The target was a cadherin domain-containing protein from a marine sediment metagenome.

Target sequence: MQDVIYKDPEAKLNYPVDFTDILDDADSTLTGEAAVATKTDGTSDASVIDTLSKSGLVLTVPLKGGADGEDYVIIIKATGNSSGLIGVVSLEMRVRVEEIGNF

Starting nanobody, numbered sequentially: QVQLQESGGGLVQAGGSLRLSCAASGNTSSINSMGWYRQAPGKERELVAGIFSFGVTYYADSVKGRFTISRDNAKNTVYLQMNSLKPEDTAVYYCAVNIRISSPILRLKRYWGQGTQVTVSS

Predicted structure:
């Protein structure tokens, strides 16, 4: 399974990322959480990420917008509250208009 | 399971360069990302650099412009080119890999290499 999602430009998806197994056993919540979207040409696009939220060691990354045919790498960072260990992971978002029908 | 083999550490004068390597083998199809951390004596382990899909990279501010992470996909090997080294860069450097263990909730597990010592003398 690849870490890839497909999203219609008009859809909004709340994507959960679980940091439990990449941080320390002593950690109970996240600090310093951030996410950055980068297009395949290396430029960033903050418009496709909405305000992050968290519960325990799970960070919810709300994804929105994007241009049909674009691929984004979402770099997602969080720090364990006790250990200070930083985890950085990625998610690929492919934005594609869902085909409903042709005339 | 993935196995990590690090190499390239050593002693170098300030201003010098080193190149670290980390080869991943085993179940590499589930690798989400690879990167380098470092830990100096008496300090917490800190993230140095990461590499992700399509060659997208991340660098800690303290190493931007001096360190370059790269990947050879054919060999499942990540490299850290360290230039303009300073005594403050002295640490054990650890390769790390994040392995996908669950979806659609993205749950990952981090595995560490054995670490390689980098010592920068003034």

All structures and outcomes were computed predictions, without experimental confirmation.

## Mutant 1: I105→T + L108→M

In the nanobody's CDR3, I105 rested against target P16 and L108 against target V89. The predicted effect on binding was neutral, and the starting sequence remained the working design. Both new side chains kept those partners, suggesting some tolerance at these positions.

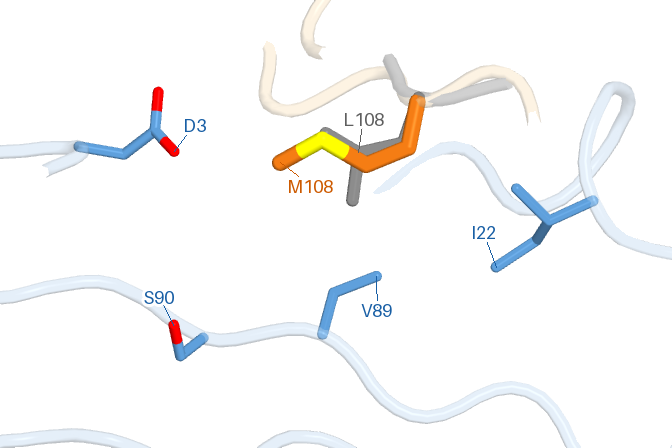
L108→M beside target I22 and V89, with the old side chain gray, the new one orange and the target blue. These views use one predicted model apiece and draw its polar contacts as dashes; some don't hold up in repeat predictions, and the text doesn't count them.

## Mutant 2: N32→S + P104→W

N32 in CDR1 hydrogen-bonded to target D3 and the S90 backbone, and the backbone of P104 in CDR3 to target Y15. The modelled interface bound worse. Serine was probably too short to bridge asparagine's two partners, and tryptophan found no lasting contact.

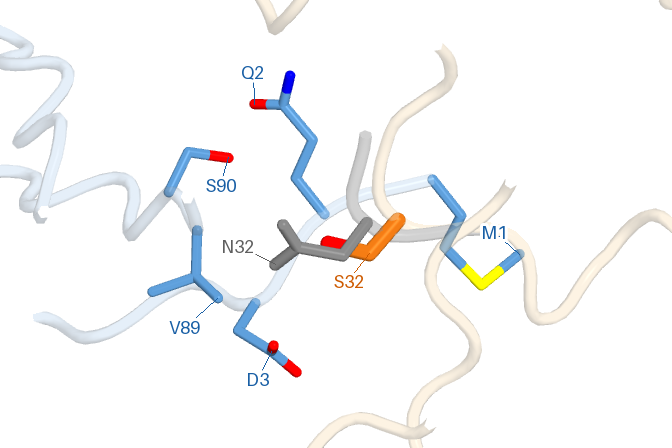
N32→S beside target D3 and S90.

## Mutant 3: L106→V + R110→Q

These CDR3 residues made backbone hydrogen bonds, L106 with target P16 and D18, R110 with target D21. L106 also touched target D3, Y15 and V17, and R110 bonded to target I22. The pair was predicted to be detrimental. Backbone pairing survived, but glutamine lost the I22 bond, and valine, touching target V17 and L91, perhaps filled its site less well.

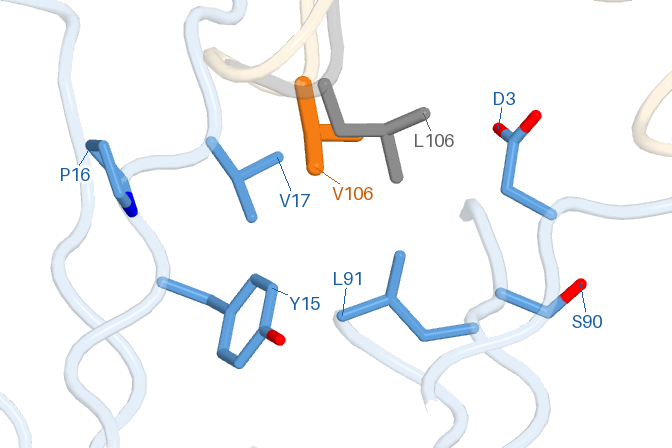
L106→V beside target Y15, V17 and L91.

## Mutant 4: F52→A + L106→E

F52 in CDR2 covered target I75, V88, V89 and S90, while L106 lay against target Y15 and V17. The replacements were predicted to strongly disfavor complex formation. Alanine hardly reached the target, and glutamate bonded to Y15 but left V17. Lost nonpolar packing at both sites was the likely cost.

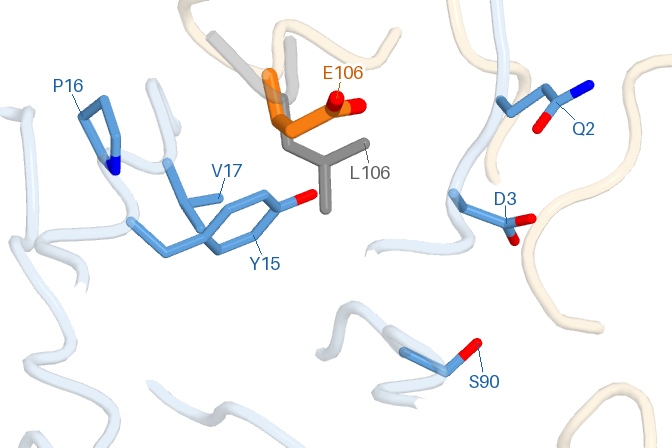
L106→E beside target Y15, P16 and V17.

## Mutant 5: N32→D + L108→P

N32 bridged target D3 and S90, and L108 touched target V89. The predicted effect was a large reduction in binding. Aspartate bonded to S90 but no longer to D3, whose negative charge it shared. Proline reached target I22 and V89, but may have strained CDR3.

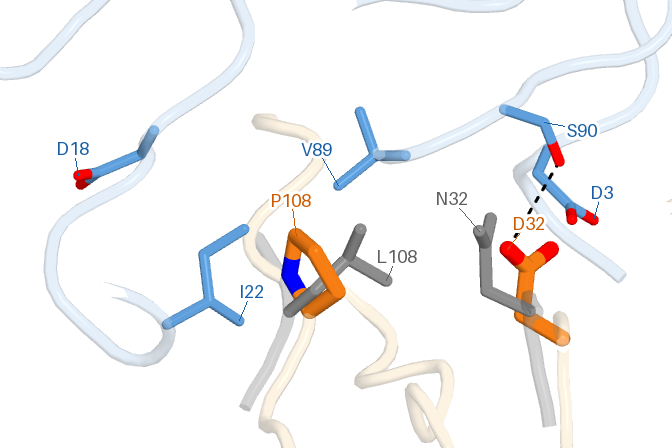
L108→P + N32→D beside target D3, I22, V89 and S90.

## Mutant 6: F54→D + I105→V

F54 in CDR2 lay over target T40, V73 and E92, and I105 touched target P16. This mutant bound worse in the model. Valine kept its contact, but aspartate brought a like charge near E92. Repulsion may explain the shifted pose, in which binder N32 lost both original hydrogen bonds.

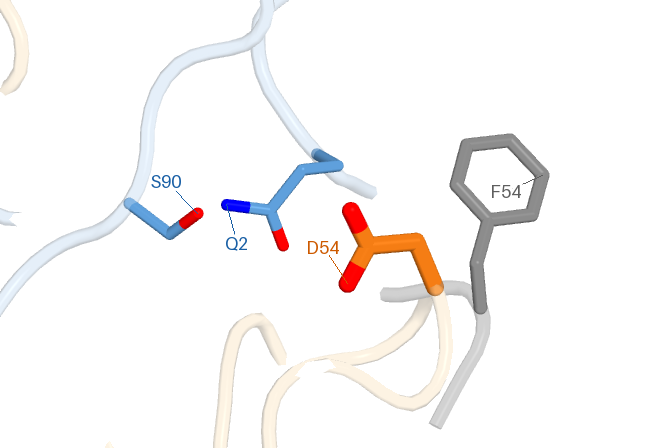
F54→D beside target Q2 and S90, with the old binder laid onto the new pose.

## Mutant 7: F54→N + P104→S

F54 spanned target T40, V73 and E92, and P104 bonded to target Y15. The combination was predicted to be neutral, so the working design stayed. Asparagine touched only V73, and serine made no stable contact. Aspartate's charge therefore seemed a likelier problem in mutant 6 than the missing ring.

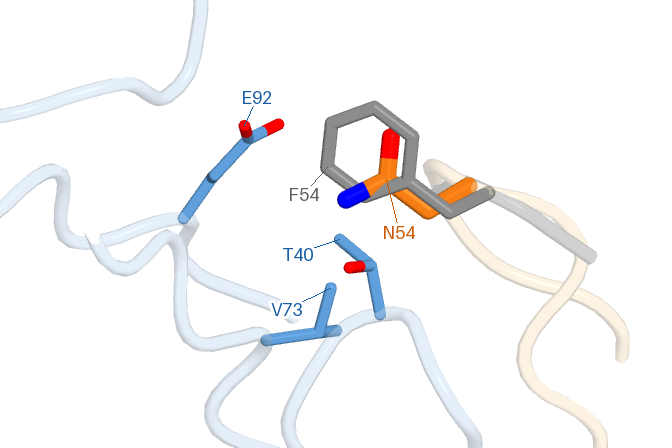
F54→N beside target T40, V73 and E92.

## Mutant 8: F54→Y + L108→Y

F54 met target T40, V73 and E92 without hydrogen bonds, and L108 met only target V89. The replacements were predicted to favor complex formation, and both entered the working design.

Y54 kept its packing and added hydrogen bonds to target D71 and E92. Y108 touched target D3, V17 and V89 and bonded to D3. Tyrosine probably suited both sites because its ring covers nonpolar surface while its hydroxyl reaches a neighboring carboxylate, though neither replacement was tested alone.

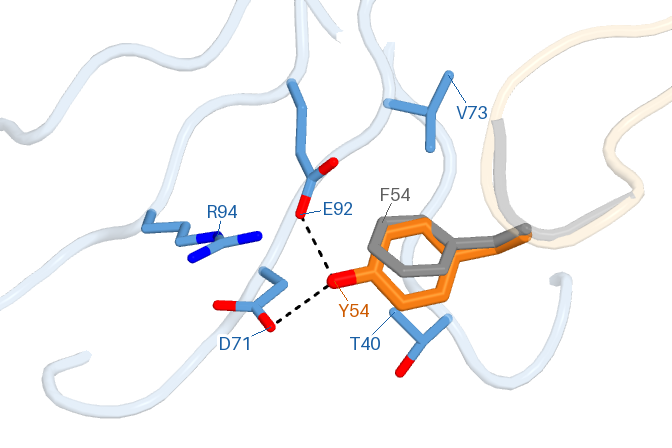
F54→Y beside target T40, D71, V73 and E92.

## Mutant 9: V56→L + R110→F

V56 in CDR2 sat against target T38, V73 and I75. R110 bonded to the target backbone at D21, I22 and I86. Predicted binding fell sharply. Leucine lost I75, and phenylalanine touched target I22 and G87 but made none of the hydrogen bonds. Its ring may have displaced the backbone from D21.

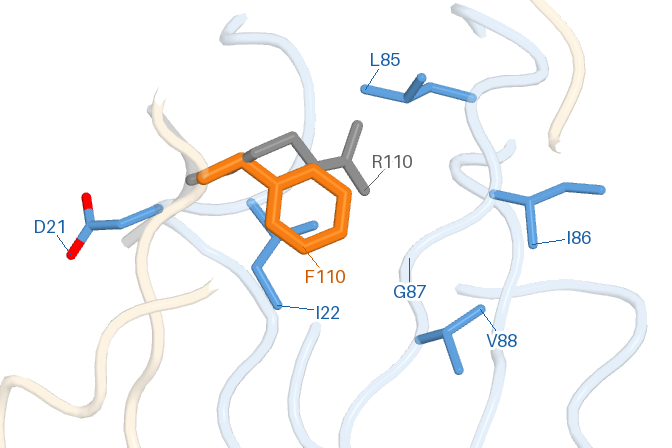
R110→F beside target D21, I22 and G87.

## Mutant 10: S33→I + I105→V

S33 in CDR1 hydrogen-bonded to the backbone of target V88, and I105 touched target P16. The modelled interface bound worse. Valine again kept P16, whereas isoleucine could only lean on V88, so the missing hydroxyl was a plausible cause.

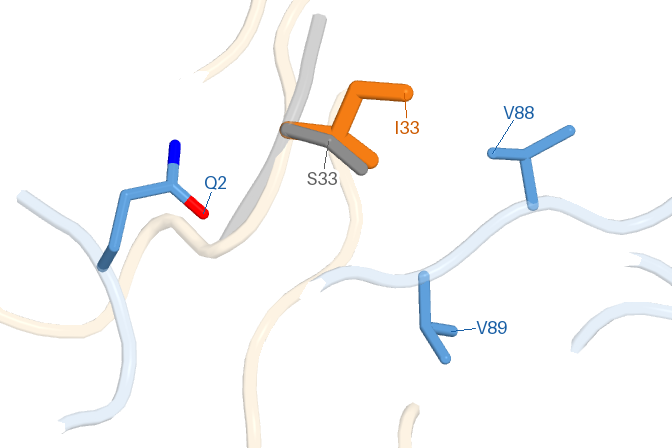
S33→I beside target V88 and V89.

## Mutant 11: L106→D + R110→K

L106 touched target V17 and L91, and R110 target I22 and L85, both also making backbone hydrogen bonds. The pair was predicted to be strongly detrimental. No reliable pose emerged, so contacts could not explain this, although aspartate would be expected to suit leucine's nonpolar site poorly.

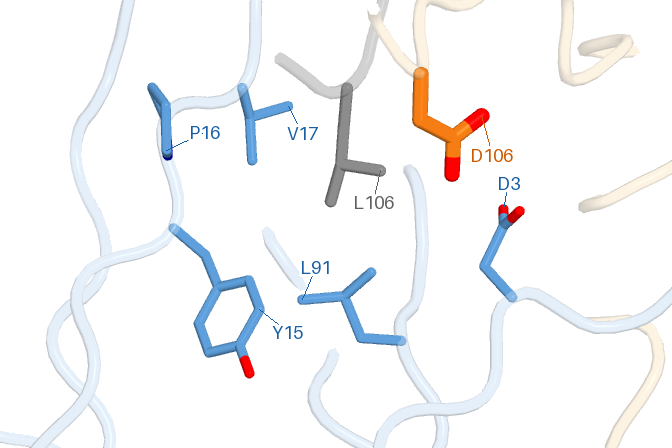
L106→D beside target V17 and L91, with the mutant laid onto the earlier design's pose.

## Mutant 12: N32→G + R100→K

N32 bonded to target D3 and S90 and touched V89, while R100 in CDR3 formed a salt bridge with the same D3. The replacements strongly disfavored the modelled complex. Lysine preserved the salt bridge, but glycine only grazed target M1 and Q2, making the loss of N32 the likelier cause.

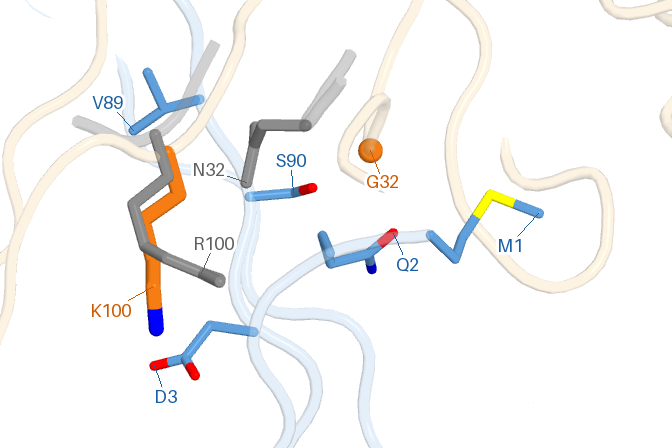
N32→G + R100→K beside target D3, V89 and S90.

## Mutant 13: S30→N + I105→L

S30 in CDR1 only brushed target M1, and I105 touched target P16. The predicted effect was an improvement, and both replacements joined the working design. Neither new residue held a consistent contact, leaving the gain unexplained. CDR3 may have settled differently, since I101 now met target D21 and Y108 met target I22.

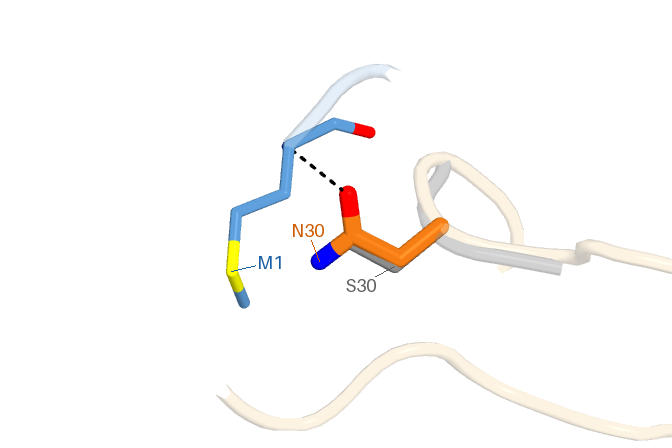
S30→N beside target M1.

## Mutant 14: S33→T + V56→P

S33 bonded to the backbone of target V88, and V56 touched target T38, V73 and I75. This mutant was predicted to bind worse. Threonine kept the bond, but proline retained only V73, and nearby binder Y54 lost target T40, D71 and V73. Proline had probably distorted CDR2.

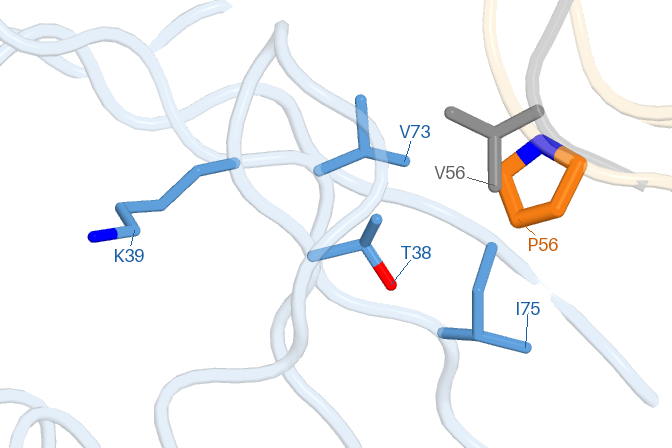
V56→P beside target T38, V73 and I75.

## Mutant 15: F52→Y + N98→W

F52 covered target I75, V88 and S90. N98 in CDR3 touched target V89 and bonded to the V88 backbone. The pair was predicted to be strongly detrimental. Both residues kept their partners and tryptophan added target I22, so the contacts offered little explanation. Crowding or an unpaired, buried hydroxyl were possibilities.

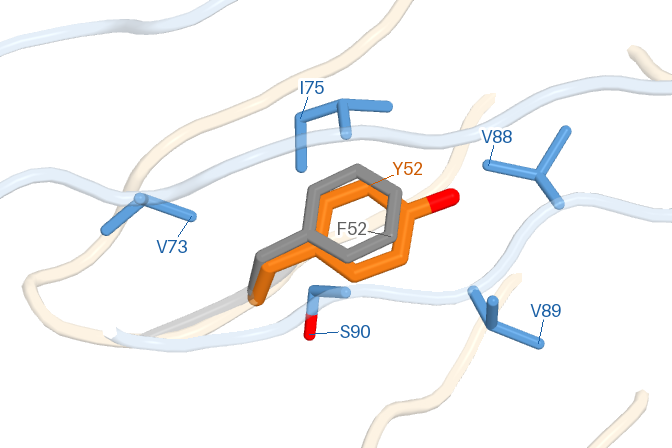
F52→Y beside target I75, V88 and S90.

## Mutant 16: S33→T + R110→I

S33 bonded to target V88. R110 paired with the backbone of target D21, touched I22 and L85, and bonded to I86. The replacements were predicted to favor complex formation, and both were kept.

Threonine retained the V88 bond and added packing on target V89. Isoleucine preserved the D21 pairing and I22 contact, showing that arginine's charge was dispensable in the model. Both β-branched residues may have suited an extended backbone, though their contributions were not separated.

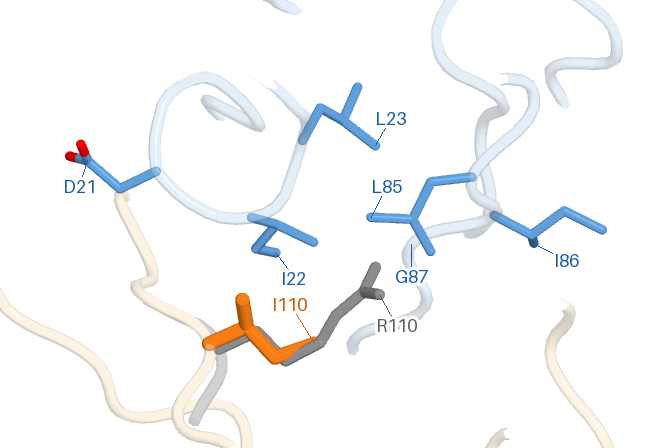
R110→I beside target D21, I22 and L85.

## What the predictions favored

Mutant 16 was the best design overall, with a confidently modelled interface and far better predicted binding than the start. It carried S30→N + S33→T + F54→Y + I105→L + L108→Y + R110→I.

Final sequence: QVQLQESGGGLVQAGGSLRLSCAASGNTSNINTMGWYRQAPGKERELVAGIFSYGVTYYADSVKGRFTISRDNAKNTVYLQMNSLKPEDTAVYYCAVNIRISSPLLRYKIYWGQGTQVTVSS

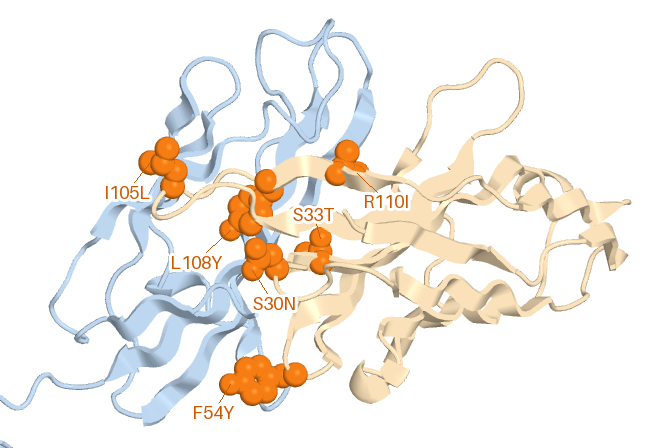
The whole final complex, with the target pale blue, the binder pale orange and the changed side chains as orange spheres.

Because replacements came in pairs, preferences at single positions remained inferences. The predictions favored nonpolar cover for the target's strands: binder F52 and V56 around target I75, and L106 against target V17 and L91. Framework residues Y37, L47 and W112, never varied, covered target L85, I86 and V88.

Where nonpolar surface bordered acidic residues, designs with tyrosine at binder positions 54 and 108 fared best. The target backbone at V88 and S90 was best served by compact hydrogen-bonding side chains, binder N32, T33 and N98. Binder R100 and R107 supplied positive charge for target D3, D18 and D21, while I110 kept the backbone pairing with D21. Binder positions 104 and 105 needed no lasting contact.

The predictions disfavored mutants with acidic residues at binder positions 32, 54 or 106, proline at 56 or 108, smaller side chains at 32, 52 or 106, no hydroxyl at 33, or new aromatic bulk at 98 or 110.